# Substitutions in a minibinder against a DUF4440 protein

The target, a DUF4440 domain-containing protein from Gammaproteobacteria: MLEQAVYRIGANVQSNLQHAEQLLVLLQSAINQRNWSLFSSCFSEDAVLVNLFGQRLTGPAQLIDYQQQLIDRHQDRVWIYQLLHLQQLDLDTFLINAEQQWYQRGRQHKVGLSCTPLYVAKRQGEKWQICAGNML

The starting minibinder, 88 residues long: MARSRRSRRSRRLTARSVRIRLRFARRVLRIAKKEKGGKKVSEEEFIKKARELYEENKDEVEDLFIETEEDKEDFFDVLADMALFLQK

The two are predicted to dock like this:
Amino acid sequence: MLEQAVYRIGANVQSNLQHAEQLLVLLQSAINQRNWSLFSSCFSEDAVLVNLFGQRLTGPAQLIDYQQQLIDRHQDRVWIYQLLHLQQLDLDTFLINAEQQWYQRGRQHKVGLSCTPLYVAKRQGEKWQICAGNML
Amino acid sequence: MARSRRSRRSRRLTARSVRIRLRFARRVLRIAKKEKGGKKVSEEEFIKKARELYEENKDEVEDLFIETEEDKEDFFDVLADMALFLQK
């Protein structure tokens, strides 16, 4: 007896898109609100990211320390994330290309400097977490 | 003819532009540390040296298209961030 497997790829793509956008909103909010619990939740325990300056950061503690030092130096800076591209690598893994932009509060929303990080995100239960890539 | 508005692309930090900035930041740090006998360089000391070397070596960073005073301040701002993390 042959069993036919039914596979629903389209629904997973739409869900991944919504989750990718939600993840970027959470990360943006965490940075701007200095919410380190929320920030940590955006990354896996074994996350490895390379920052803009070429340093490898491993795990949420190092990522928080890095971001904290930037915020301490730039207390009036505001970070903005926008999704540029999403690629599904498998059912529980996607690749996010984002634009991360920042500007200084009070500069009338001038377009500030930006970079285009590339993140690998994996599903962990009902949450998506960044496990690899670069960050800024 | 009036210059076109600055495009979003010219404000984007590319891998190439980051390499140029890192190279310049490392050079500034090396020189500033040597003048201090190898001691850690403060942000103020780094920025002072960076401004001096920038004026003497604009050709090293010409591909970054630093045109306005705002561009120049952003340039030093990123360099100072780099120095912070390059020294630990």

The target site combines nonpolar side chains (L52, F53, Y66, L70, L113) with positive ones (R73, R77, R107). The binder meets it mainly through helix 4, while its loop residues R11 and L13 form backbone hydrogen bonds with target S114.

All structures and binding effects here are computed estimates, untested by experiment. Each step modifies the best design so far, called the parent.

## Step 1: E43M, M82L

Predicted binding deteriorates after E43M and M82L, so the parent stays. Leucine preserves the binder's contact with target F53, but neutral methionine cannot replace binder E43's salt bridge to target R73. That lost charge pair is the likelier cause.

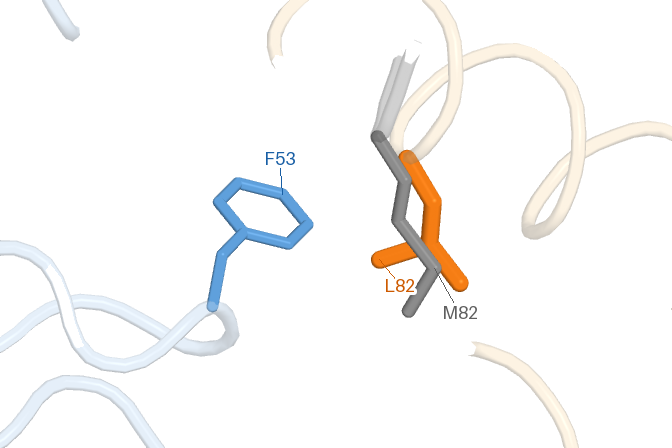
M82L beside target F53, with the old side chain gray, the new one orange and the target blue. These views use one predicted model apiece and draw its polar contacts as dashes; the description keeps to bonds found in a majority of the models.

## Step 2: R11T, R12F, D81Q, L84N

The R11T, R12F, D81Q, L84N variant is expected to bind far worse and is dropped. Its placement is uncertain, so only the parent's contacts offer clues. There, binder R12 pairs with target E99, and binder D81 with target R73 and R77. Neutral replacements cannot form these salt bridges.

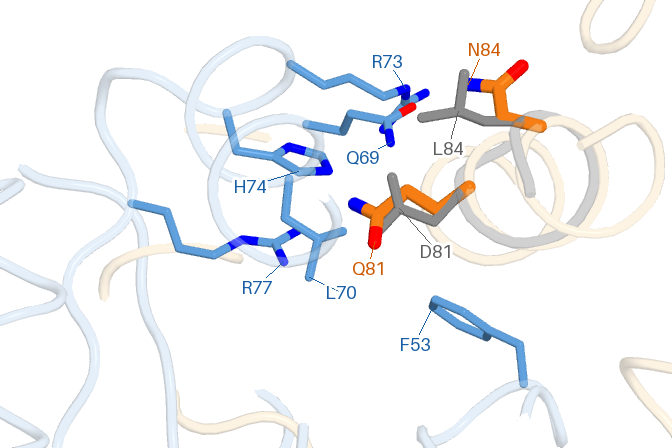
D81Q and L84N overlaid on the parent's pose, near target Q69, R73 and R77.

## Step 3: R11K, E70I, A80V, L84K

Together, R11K, E70I, A80V and L84K greatly underperform the parent in prediction and are discarded. No reliable arrangement emerges. Losing binder E70's salt bridges to target R107 and K110 may hurt, as may placing lysine near positive target R73.

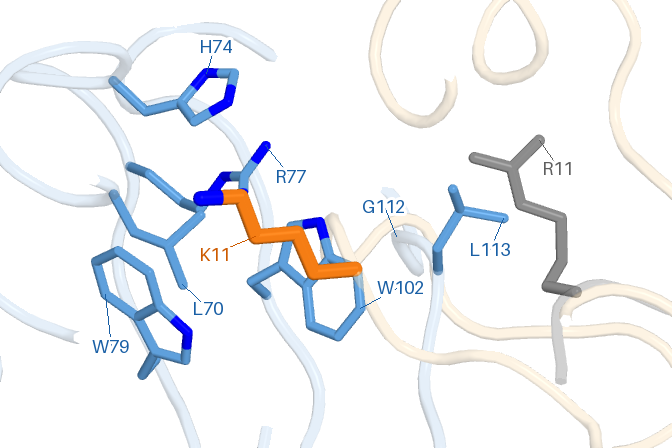
R11K overlaid on the parent's pose, with target W102, G112 and L113.

## Step 4: L13W, E43Y, D81H, F85H

Swap in L13W, E43Y, D81H and F85H, and modeled binding becomes far weaker, with no dependable placement. In the retained parent, F85 nestles among target F53, Y66, Q69 and L70. Polar histidine may suit that largely nonpolar patch poorly, and the binder also loses acidic partners for target R73.

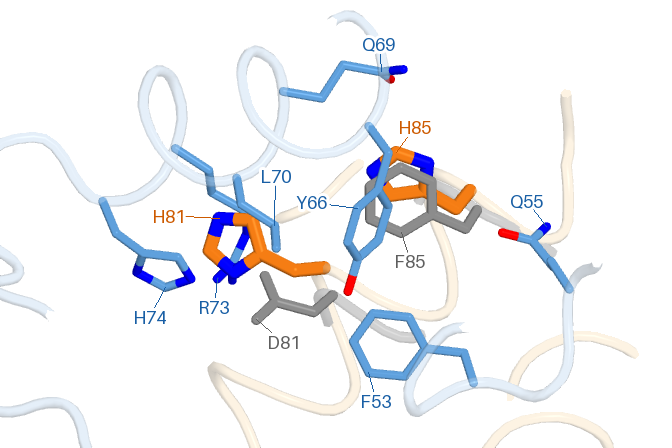
F85H and D81H overlaid on the parent's pose, near target F53, Y66 and R73.

## Step 5: D81Q, L86E

Predicted binding falls sharply after D81Q and L86E, and neither is kept. The geometry is unresolved, but binder L86 has no persistent target contact in the parent. Suspicion therefore falls on losing D81's charge, though L86E could disturb the binder's fold.

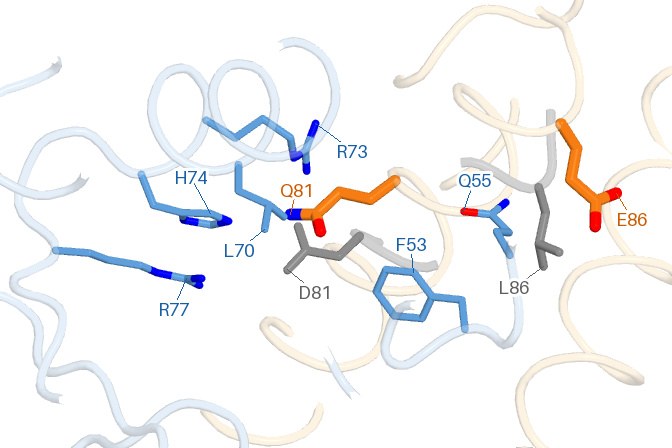
D81Q and L86E with target R73, H74 and R77.

## Step 6: A80K, D81L

The A80K, D81L variant is expected to bind worse and is set aside. Where it sits is unclear. Leucine cannot reproduce binder D81's salt bridges or its hydrogen bond to target H74, and the lysine may repel target R73.

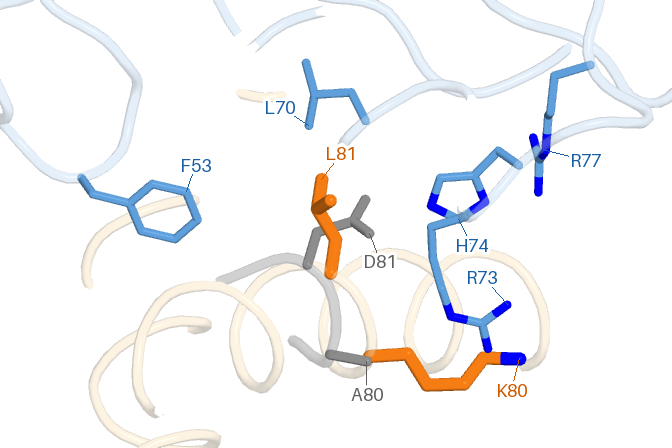
D81L and A80K with target R73, H74 and R77.

## Step 7: L22I, E70G

The pair L22I and E70G falls far below the parent in predicted binding and is dropped. With no trustworthy pose, several causes remain possible. Glycine removes the binder's charge pairing with target R107 and K110 and may loosen helix 4, while isoleucine reshapes a side chain touching target F53.

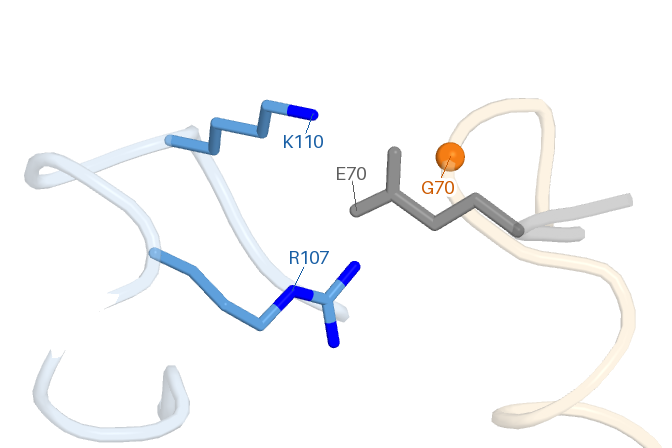
E70G overlaid on the parent's pose, near target R107 and K110.

## Step 8: D81I, F85L

Introduce D81I and F85L, and computed binding weakens greatly, so the parent stays. The variant cannot be placed reliably. Both replacements are hydrophobic, which suggests that greasiness alone cannot stand in for the binder's carboxylate and aromatic ring.

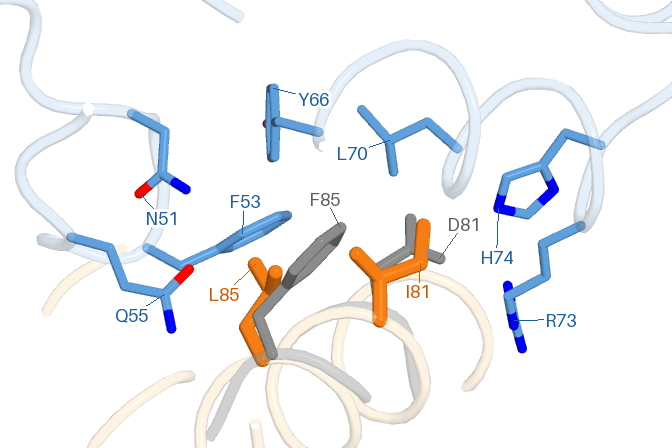
D81I and F85L overlaid on the parent's pose, near target F53, Y66 and R73.

## Step 9: R8I, R11Q, R12L, E70V

Predicted binding declines after R8I, R11Q, R12L and E70V, and the set is discarded. Its contacts are uncertain, but it removes the binder's charged partners for target E99, R107 and K110, a plausible cost.

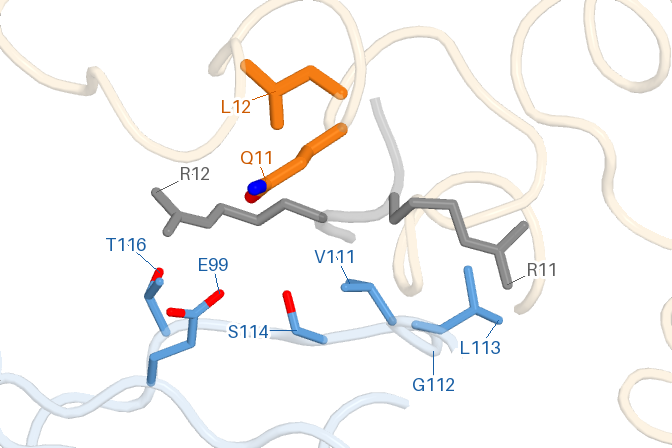
R11Q and R12L overlaid on the parent's pose, near target E99, V111 and S114.

## Step 10: E67D, V78F

The E67D, V78F variant is expected to bind better and becomes the parent. On binder helix 4, V78 reaches only target L113, whereas F78 also reaches L52 and F53. The larger ring probably fills nonpolar space. Binder position 67 makes no lasting contact either way, but neither substitution is tested alone.

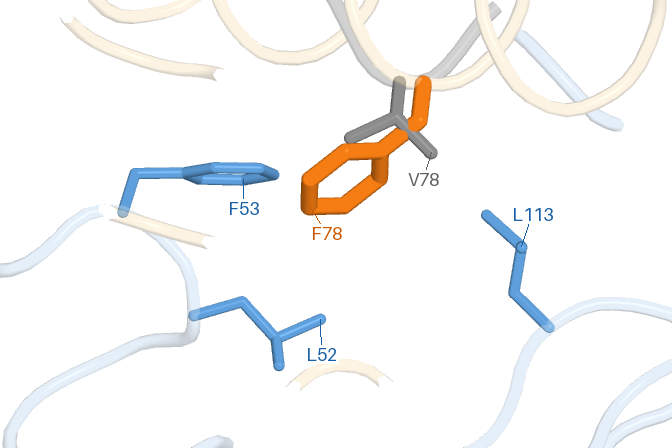
V78F with target L52, F53 and L113.

## Step 11: R11Q, L13R, V18K, E43R

As a set, R11Q, L13R, V18K and E43R greatly underperform the parent in prediction and are dropped. No convincing pose results. Binder L13 had rested against target W102 and L113, where a charge may be unwelcome, and E43R turns attraction to target R73 into likely repulsion.

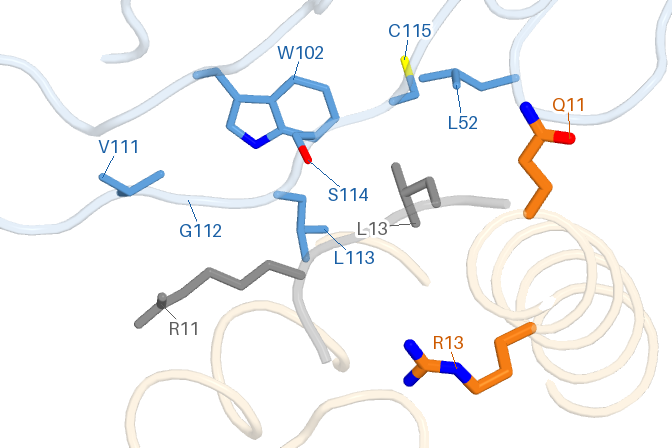
L13R and R11Q overlaid on the parent's pose, near target W102, L113 and S114.

## Step 12: L13K, I47R, F78Q, F85Y

Swap in L13K, I47R, F78Q and F85Y, and modeled binding is far weaker, leaving the parent unchanged. The placement is doubtful. Binder positions 13, 78 and 85 all become more polar, probably compromising hydrophobic packing, while binder R47 adds positive charge near target R73.

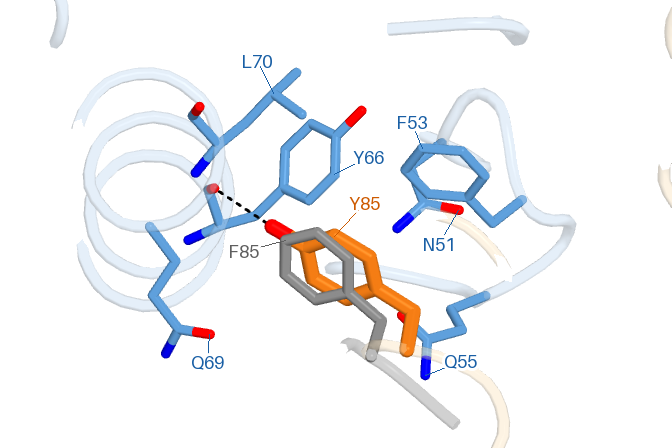
F85Y with target F53, Y66, Q69 and L70.

## Step 13: E43D, L53Y

Predicted binding improves after E43D and L53Y, both on binder helix 2, and both carry forward. The shorter D43 keeps the salt bridge to target R73, while binder position 53 makes no regular target contact. Elsewhere, binder R11, V18 and D77 gain packing against target V111, L136 and H74, respectively. However, binder L13 loses target L113, and binder D77 loses its bonds to target R73. These mixed changes do not clearly explain the gain.

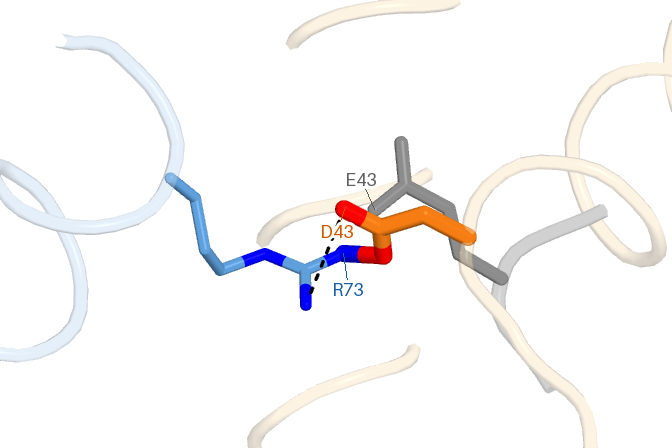
E43D beside target R73.

## Step 14: L84D, F85I

The L84D, F85I variant is expected to bind far worse and is discarded. Its position is poorly defined. An acid near target R73 might seem attractive, but it replaces binder L84's packing there, and isoleucine probably covers less of the target's F53 and Y66 patch than phenylalanine.

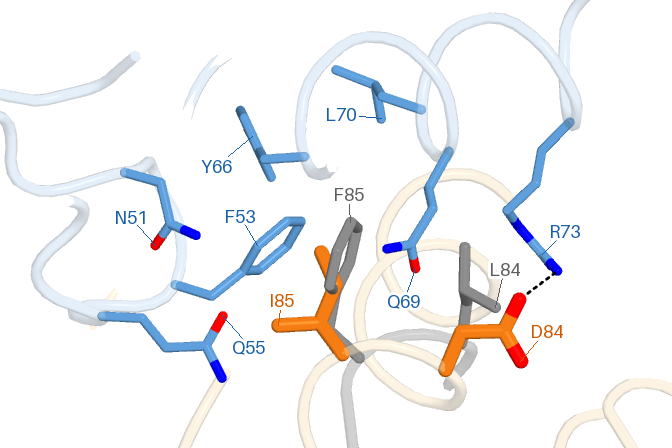
F85I and L84D with target F53, Y66 and R73.

## Step 15: L13I, A15I, V18A, E70Q

Combined, L13I, A15I, V18A and E70Q trail the parent by a wide predicted margin and are dropped. Binder I13 keeps its backbone bond and adds contact with target L113, while binder I15 and A18 both meet target L136. Yet binder Q70 only grazes target R107, binder D74 loses its salt bridge to that arginine, and binder F78 loses target L52. These losses apparently outweigh the added packing.

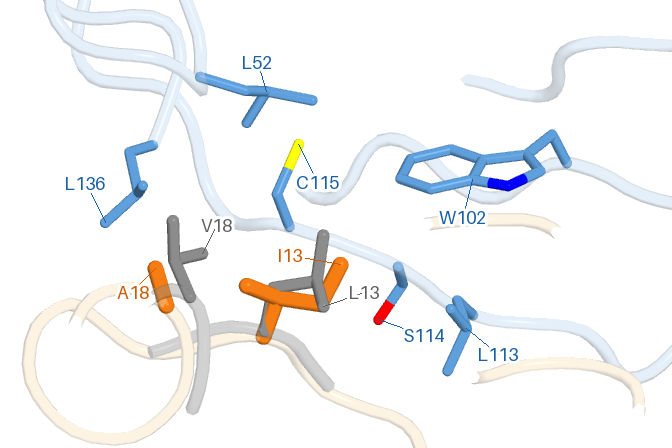
L13I and V18A with target W102, L113 and L136.

## Step 16: R21S, K58P, D77Y, L84I

Introduce R21S, K58P, D77Y and L84I, and computed binding strengthens, giving a new parent. Binder Y77 still lies against target H74 but lacks the aspartate's hydrogen bond to target Q104. Binder I84 preserves packing with target R73, while S21 and P58 make no sustained target contact. In the binder's loop, S10 gains hydrogen bonds to target Q101 and G112, R11 loses some packing, and R12 loses its bridge to target E99. The new bonds may help, but no single substitution can be credited.

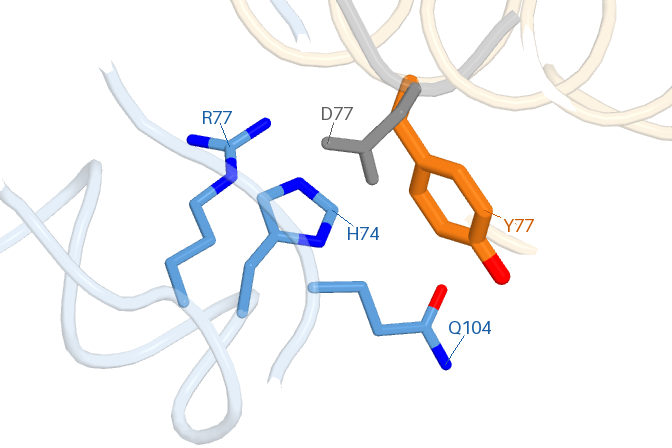
D77Y with target H74, R77 and Q104.

## Step 17: L13M, E70I

Predicted binding deteriorates greatly after L13M and E70I, so the parent stays. Binder M13 retains contact with target W102 and S114, but I70 gives up the glutamate's contacts with target R107. The binder shifts, breaking its D74 bridge to target R107 and its S10 bond to target G112. Its R12 regains target E99, apparently too little compensation.

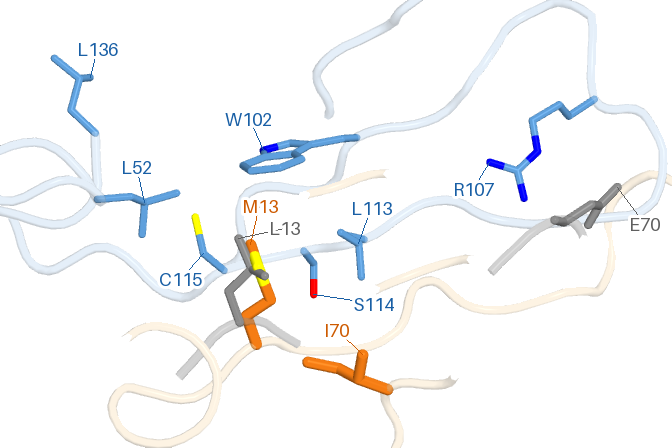
L13M and E70I with target W102, R107 and L113.

## The resulting design

The best design comes from step 16 and is predicted to bind far better than the start. It carries R21S, E43D, L53Y, K58P, E67D, D77Y, V78F and L84I.

Its sequence: MARSRRSRRSRRLTARSVRISLRFARRVLRIAKKEKGGKKVSDEEFIKKAREYYEENPDEVEDLFIDTEEDKEDFFYFLADMAIFLQK

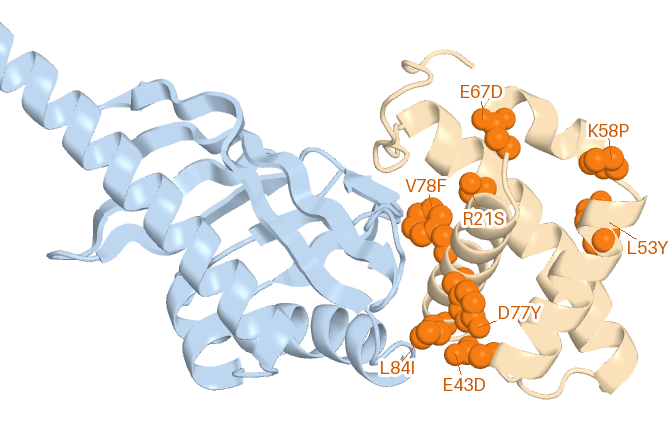
The final complex, with the target pale blue, the binder pale orange and substituted side chains as orange spheres.

## What this target wants

The predictions favor a hydrophobic face on binder helix 4: F78 against target F53 and L113, M82 against F53, and F85 against F53, Y66 and Q69. Leucine or isoleucine at binder position 84 can lie along target R73.

Around that face they favor acids. Binder D43 pairs with target R73, binder D81 with target H74 and R77, and binder E70 and D74 engage target R107. Not every acid is needed, since binder position 77 accepts tyrosine. The binder's loop adds hydrogen bonds through S10, R11 and L13, with the leucine resting on target W102.

The predictions discourage neutralizing binder positions 70 or 81, replacing binder F85 or L13, and adding positive charge near target R73. Every step changes several residues, so these preferences remain inferences from recurring patterns.